Tuning a nanobody against a DUF600 domain-containing protein

The starting design is a nanobody (VHH) of 113 residues, modelled lying against helices and a strand of a DUF600 domain-containing protein from Eubacteriales. All structures and binding effects described here are computed predictions, not experimental results.

Target sequence, possibly one domain of the protein: MYNITQEMKNKIQEMDEKIFKQWDYLKKAIPRIIHWSKKNNCKIYNIECVAQFGMSVDIYIFYKTDKELNIYKESNIIDLTKEAVMNILTEIGYVEEFNDKVRFSFDSDENVQRKYLGNYGLRLHDD

Starting binder sequence: DVQLVESGGGLVQPGGSLRLSCAASESIASIPQLAWYRQGPGEQRELVAVISEDGLMSYADSVKGRFTISRDNAKNMVYLLMSNLRPEDTAVYYCNRNPDSPWGQGTQVTVSS

Predicted structure:
Amino acid sequence: MYNITQEMKNKIQEMDEKIFKQWDYLKKAIPRIIHWSKKNNCKIYNIECVAQFGMSVDIYIFYKTDKELNIYKESNIIDLTKEAVMNILTEIGYVEEFNDKVRFSFDSDENVQRKYLGNYGLRLHDD
Amino acid sequence: DVQLVESGGGLVQPGGSLRLSCAASESIASIPQLAWYRQGPGEQRELVAVISEDGLMSYADSVKGRFTISRDNAKNMVYLLMSNLRPEDTAVYYCNRNPDSPWGQGTQVTVSS
Repeated sequence: MYNITQEMKNKIQEMDEKIFKQWDYLKKAIPRIIHWSKKNNCKIYNIECVAQFGMSVDIYIFYKTDKELNIYKESNIIDLTKEAVMNILTEIGYVEEFNDKVRFSFDSDENVQRKYLGNYGLRLHDD
Repeated sequence: DVQLVESGGGLVQPGGSLRLSCAASESIASIPQLAWYRQGPGEQRELVAVISEDGLMSYADSVKGRFTISRDNAKNMVYLLMSNLRPEDTAVYYCNRNPDSPWGQGTQVTVSS
């Protein structure tokens, strides 16, 4: 069947609207998260968000080096970063609109380069 | 306007892997979203994975941890990497921008021993 019914189109469009709204919040949050990290001397090198249709989001935070990651894991920086992300998501209205079902993962760009040859998609797939 | 052609399907055993490809006739760099859909035998077409122009991703719960969508704007390609395939993943897979855009013929994935 090459075409889909109008009812199926409507259902897909309703899901797309939720996905786009979720992404709009995440796009607003990411620059604020990065800014916070720079101000607090725990600069994030890269951040990836992987959402699910069902309502959750996984937030992957990558520091540039293994050394930075290890230092931050031995201090309260990881907990402060999680708290900052949740505060930002709350302030912009994301938590009220959706939920607070956020899972965090912390890694380094060096690990991505070493184990995945720089392919972030493969790193996210392997989680 | 943009033509999207799916390929890479085939017959695979349960637990196997496949990578589906979606070749675009024009630049995809500014397309806000690209998605993979699938339609199993006797079923309605369903959204499987979506990726934004900025690389944000969203997945159906049924494929969590097994499928990865990606886009390569330089090659005008969208991919779906499928791992740990199950018989219920058997479907024709389609790449599209939105449900109002013309559909391609899709690519058949069959997971069977």

Residues are numbered sequentially along each chain, not by an antibody scheme. The binder's CDR2 runs beside a target strand, making backbone hydrogen bonds to A51 and F53, while its side chains meet the target's helical I19, W23 and K27. CDR1 touches target F20, and CDR3 reaches target K9, I12 and Q13. The framework contacts the target's N-terminal end, F53 and H125. Each variant alters the binder and is compared with the reference, the best design up to that point.

Variant 1. Two CDR2 swaps come together: D to E at position 54 and L to W at position 56. D54 forms a salt bridge with target K27, and L56 lies against target W23 and K27. The variant ranks better and becomes the reference. E54 keeps the salt bridge, W56 extends its reach to target L26, I30 and C49, and the backbone of binder M57 gains a hydrogen bond to target W23. A broad ring plausibly suits this largely nonpolar patch, but the gain cannot be assigned to either swap alone.

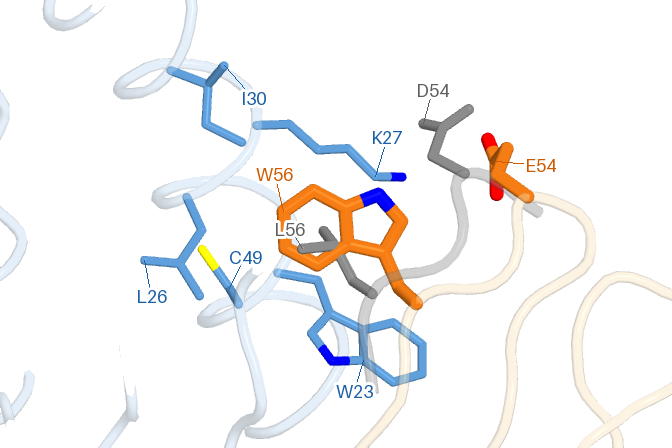
L to W at position 56 and D to E at position 54, with old side chains in gray, new ones in orange and target residues W23, L26, K27, I30 and C49 in blue. Each close-up shows one of several predicted models, with close polar atoms joined by dashes; the description keeps to bonds found in a majority of the models.

Variant 2. The swap is I to T at position 51, a CDR2 residue that only grazes target W23. The predicted loss is large, and the model cannot place the binder with confidence. So slight a contact does not explain the result. The isoleucine may support the binder's own fold around CDR2, a job that a smaller, polar threonine would do poorly.

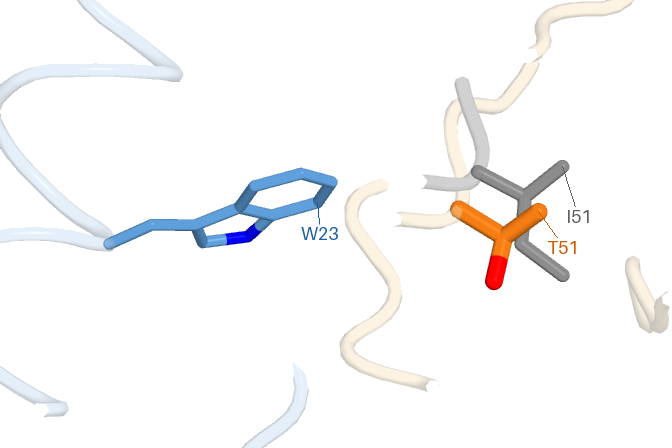
I to T at position 51, with target W23.

Variant 3. Next is M to W at position 57, where the binder's CDR2 backbone hydrogen bonds to target W23 and A51. This is predicted to weaken binding. The backbone bonds survive, and W57 reaches target L124 and H125. Binder Y59 also engages H125, but the framework's T68 and S83 lose their hydrogen bonds to it. The bulky ring seems to rearrange this corner, trading existing polar contacts for less useful ones.

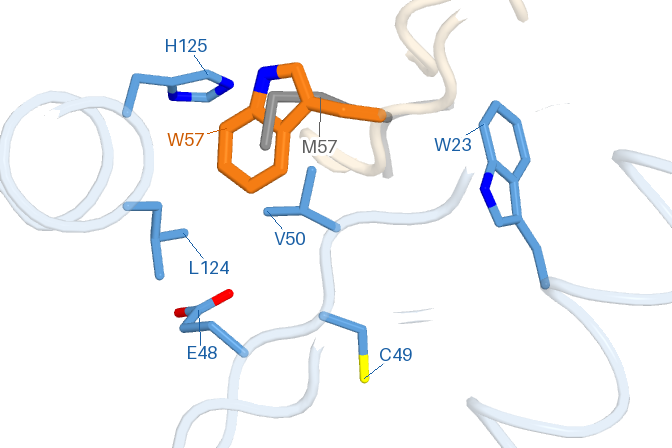
M to W at position 57, with target W23, E48, C49, V50, L124 and H125.

Variant 4. This variant makes S to A at position 58. The CDR2 serine sits among target I19, W23, A51 and F53, where helix meets strand. Predicted binding is essentially unchanged, and the reference keeps its serine. Alanine touches the same residues, which suggests that the hydroxyl group adds little in these nonpolar surroundings.

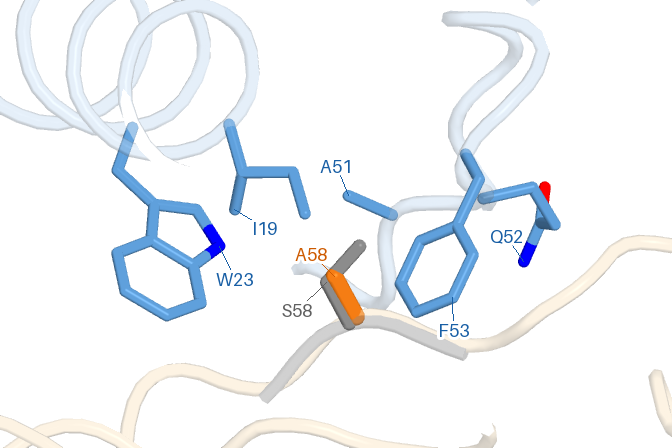
S to A at position 58, with target I19, W23, A51, Q52 and F53.

Variant 5. The same serine, enclosed by target I19, W23, A51 and F53, is replaced again: S to I at position 58. The variant ranks far worse and yields no reliable pose. Isoleucine matches the nonpolar lining, but it branches close to the backbone and probably needs more room than the site offers.

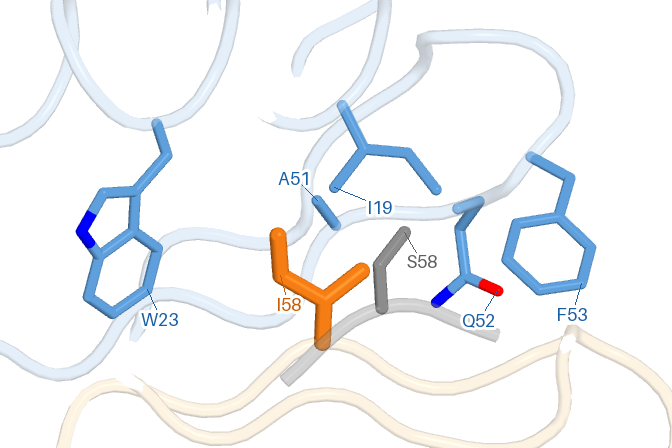
S to I at position 58, with target I19, W23, A51, Q52 and F53.

Variant 6. S to F at position 58 puts an aromatic ring where the serine meets target W23, F53 and their neighbours. It is predicted to bind much worse. F58 keeps the serine's partners and adds target Q52, but binder L47 and V50 lose touch with target F53. Binder Q33 gives up a hydrogen bond that it makes in the reference to target D16, and Y37 takes one up. The ring likely acts as a wedge, and the contacts gained do not make up for the disturbed fit.

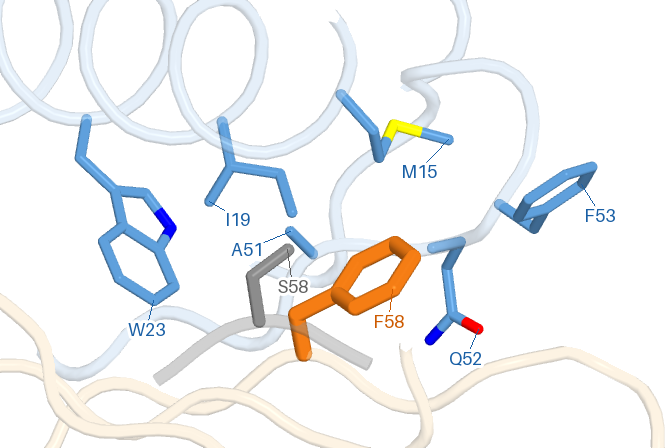
S to F at position 58, with target M15, I19, W23, A51, Q52 and F53.

Variant 7. Here S to E at position 52 is paired with W to Y at position 56. In the reference, both CDR2 residues rest against target W23, and W56 also covers target L26, K27, I30 and C49. The result is a large predicted loss, with no dependable placement of the binder. A charged glutamate may be hard to accommodate against W23, or tyrosine may fit the patch poorly. This variant cannot separate the two.

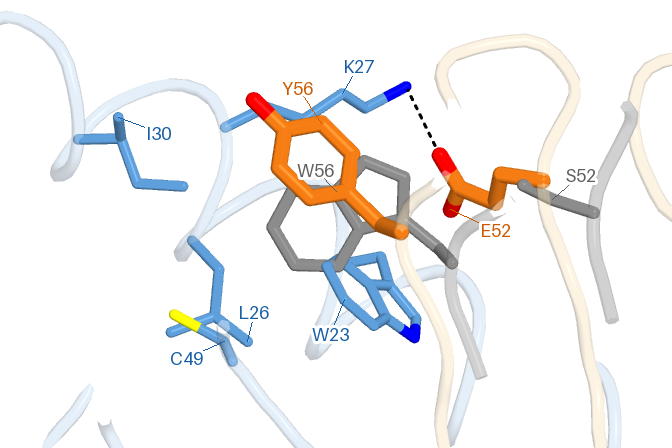
W to Y at position 56 and S to E at position 52, with target W23, L26, K27, I30 and C49.

Variant 8. S to G at position 58 accompanies Y to F at position 59. S58 occupies the site between target helix and strand, while Y59 touches target V50 and bonds through its backbone to target A51 and F53. The pair ranks far worse, and the pose is uncertain. Glycine could leave a gap and loosen the segment that pairs with the strand, although the loss of the tyrosine hydroxyl may also matter.

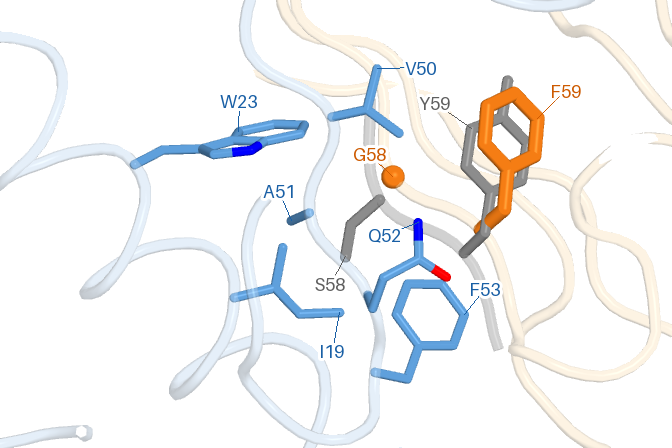
Y to F at position 59 and S to G at position 58, with target I19, W23, V50, A51, Q52 and F53.

Variant 9. Y to H at position 59 changes only the tyrosine that lies against target V50 and pairs with the strand. The swap is predicted to strengthen binding, and H59 joins E54 and W56 in the reference. The backbone bonds to target A51 and F53 remain, though the V50 contact goes. Binder D61 gains a hydrogen bond to the backbone of target F53, while binder D100 loses one to target Q13. A smaller polar ring may let this segment settle more comfortably against the strand.

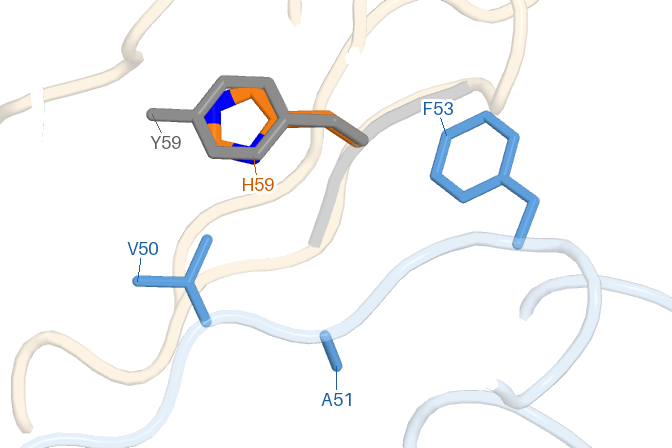
Y to H at position 59, with target V50, A51 and F53.

Variant 10. The swaps are S to G at position 52, in CDR2, and P to Q at position 99, in CDR3. S52 touches target W23, and P99 lies on target K9 and I12. Predicted binding falls sharply and the binder shifts. G52 has no lasting target contact, and Q99 only brushes target I12 and Q13. Binder Q33, Y37 and V50 lose their contacts with target D16, I12 and W23, respectively. Either swap could make its loop more flexible, so the cause remains shared or unknown.

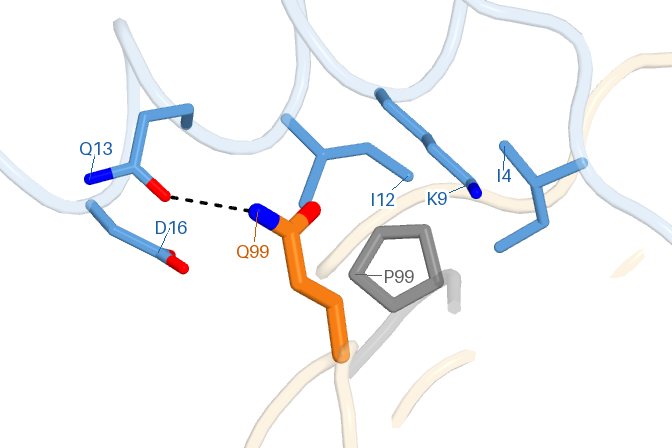
P to Q at position 99, with target I4, K9, I12, Q13 and D16.

Variant 11. W to L at position 56 restores the original leucine, alongside S to A at position 101. W56 spans the patch from target W23 to C49, whereas S101, in CDR3, has no consistent target contact. The variant ranks about level, and the reference stands. L56 touches target W23, K27 and C49 but not L26 or I30, and A101 stays clear of the target. Nearby contacts shuffle, with binder M57 losing its bond to W23 and reaching target L124. Tryptophan thus appears dispensable in this setting, a further reason not to credit it alone for variant 1.

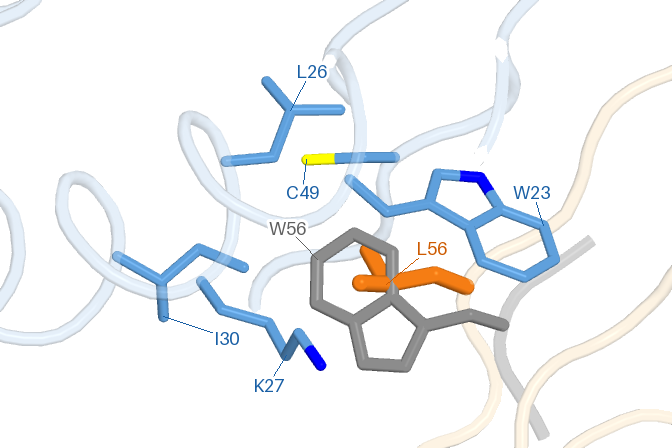
W to L at position 56, with target W23, L26, K27, I30 and C49.

Variant 12. I to M at position 51 revisits the isoleucine that skims target W23. The variant is predicted to bind worse. M51 makes equally little contact, but binder V50 moves from target F53 toward I19, and binder Q33 and D61 lose their hydrogen bonds to target D16 and F53. Together with the threonine result, this suggests that isoleucine's particular shape helps position CDR2, and that being nonpolar is not enough.

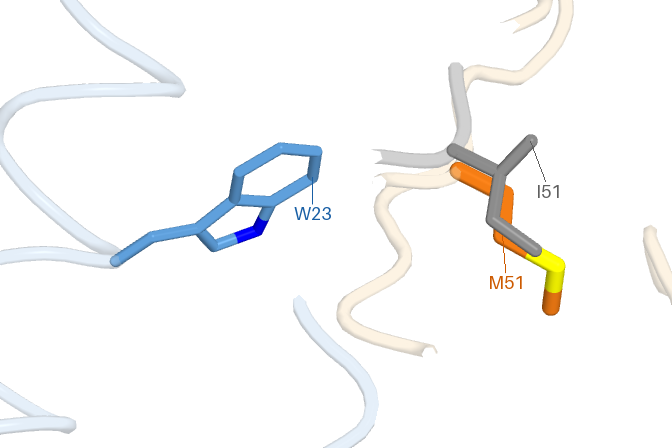
I to M at position 51, with target W23.

Variant 13. P to V at position 99 replaces the proline lying against target K9 and I12. There is no clear predicted gain or loss, so proline stays. V99 keeps those contacts and adds target Q13. A compact nonpolar side chain seems sufficient here, without the rigidity of the proline ring.

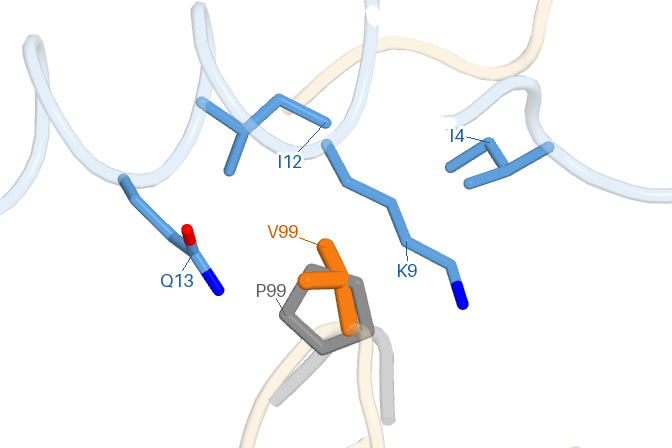
P to V at position 99, with target I4, K9, I12 and Q13.

Variant 14. S to M at position 58 places a flexible, unbranched chain in the serine's site among target I19, W23, A51 and F53. It ranks far worse. M58 retains these partners and extends to target Q22 and Q52, and binder V50 now touches target I19. As with isoleucine and phenylalanine, excess volume is the likely problem, and flexibility does not appear to relieve it.

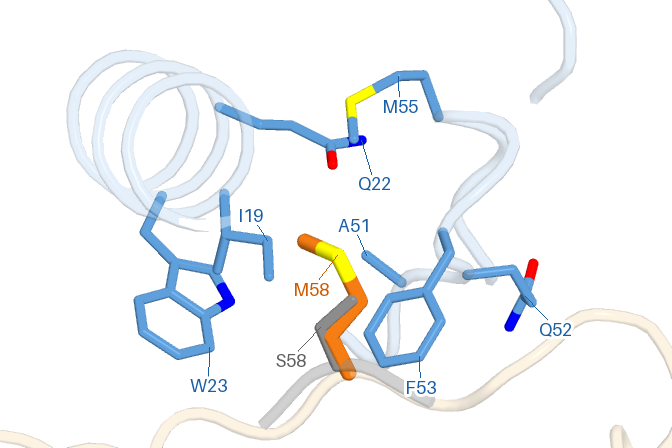
S to M at position 58, with target I19, Q22, W23, A51, Q52, F53 and M55.

Variant 15. In CDR1, Q to R at position 33 replaces a glutamine that hydrogen bonds to target D16 and touches target F20. The swap brings a predicted gain and is carried into the reference. R33 forms a salt bridge with D16 and lies against both residues, although binder D61 loses its bond to the target F53 backbone. Arginine probably suits this spot because its positive tip complements the aspartate while its long chain stays beside the aromatic ring.

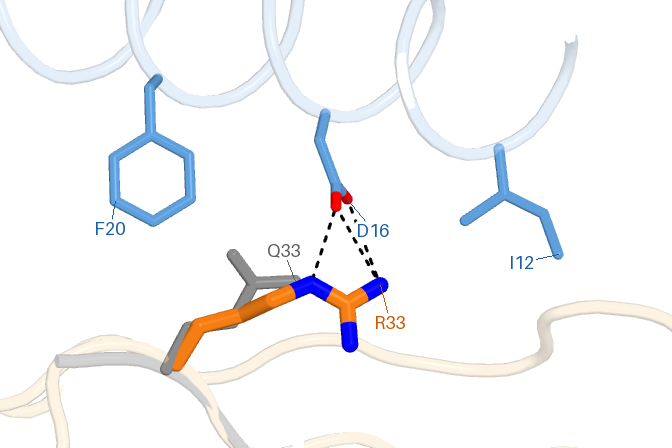
Q to R at position 33, with target I12, D16 and F20.

Variant 16. The neighbouring CDR1 swap is P to T at position 32, where proline makes only glancing contact with target F20. The variant ranks about the same and is not kept. T32 is just as peripheral, so its hydroxyl apparently finds nothing useful on the target.

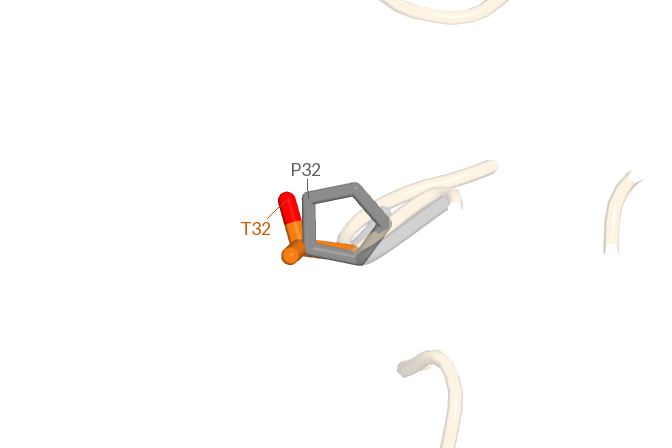
P to T at position 32, with no target residue near enough to be drawn.

Variant 17. P to L at position 32 puts a larger nonpolar side chain at the same site on the edge of target F20. Predicted binding again holds steady, and the reference is retained. L32 also scarcely reaches F20, suggesting that this position contributes little to the interface.

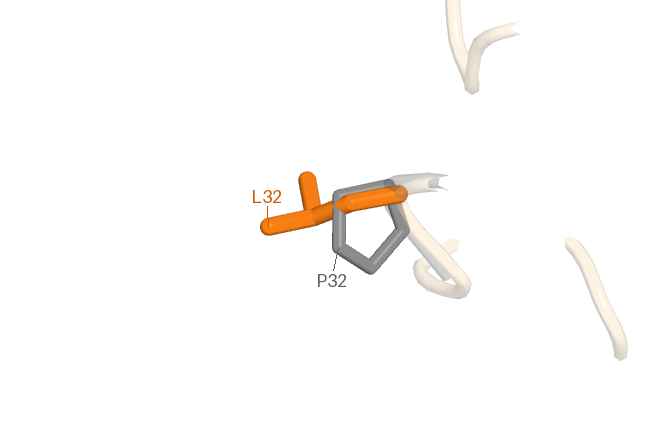
P to L at position 32, with no target residue near enough to be drawn.

The best design overall is variant 15, which carries R33, E54, W56 and H59. It ranks far better than the start, and its interface is predicted with confidence.

Final binder sequence: DVQLVESGGGLVQPGGSLRLSCAASESIASIPRLAWYRQGPGEQRELVAVISEEGWMSHADSVKGRFTISRDNAKNMVYLLMSNLRPEDTAVYYCNRNPDSPWGQGTQVTVSS

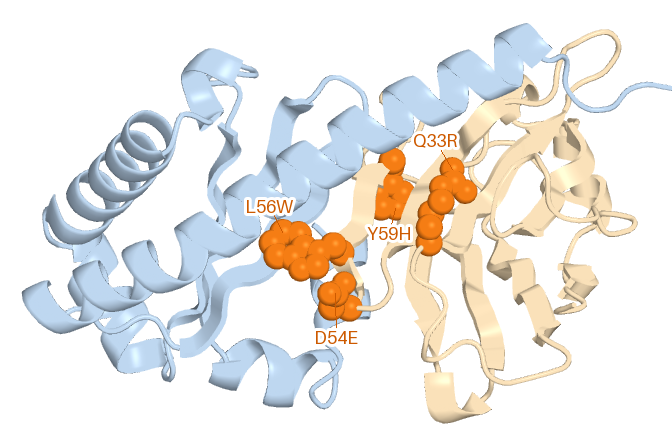
The whole final complex, with the target in pale blue, the binder in pale orange and the side chains that differ from the start as orange spheres.

Against this target, the predictions favor a binder whose CDR2 backbone, at positions 57 and 59, pairs with target A51 and F53 while nearby side chains cover target W23. Position 58 needs a small side chain, serine or alanine. Position 59 does better with histidine than tyrosine, and position 56 accepts the nonpolar bulk of tryptophan or leucine. Isoleucine is preferred at position 51, probably for internal support. Around this core, the favored design sets complementary charges against the target: R33 against D16, E54 against K27 and D100 against K9, though only the arginine's benefit is isolated. Position 99 accepts proline or valine, and position 32 tolerates each residue tried.

The predictions argue against larger side chains at position 58 and against tryptophan at position 57, which disturbs the framework's hydrogen bonds to target H125. Glutamate at position 52 and glycine at 52 or 58 also call for caution, although each appears only in a paired variant. On this surface, extra contacts are a poor trade when they unsettle the close fit of CDR2 between helix and strand.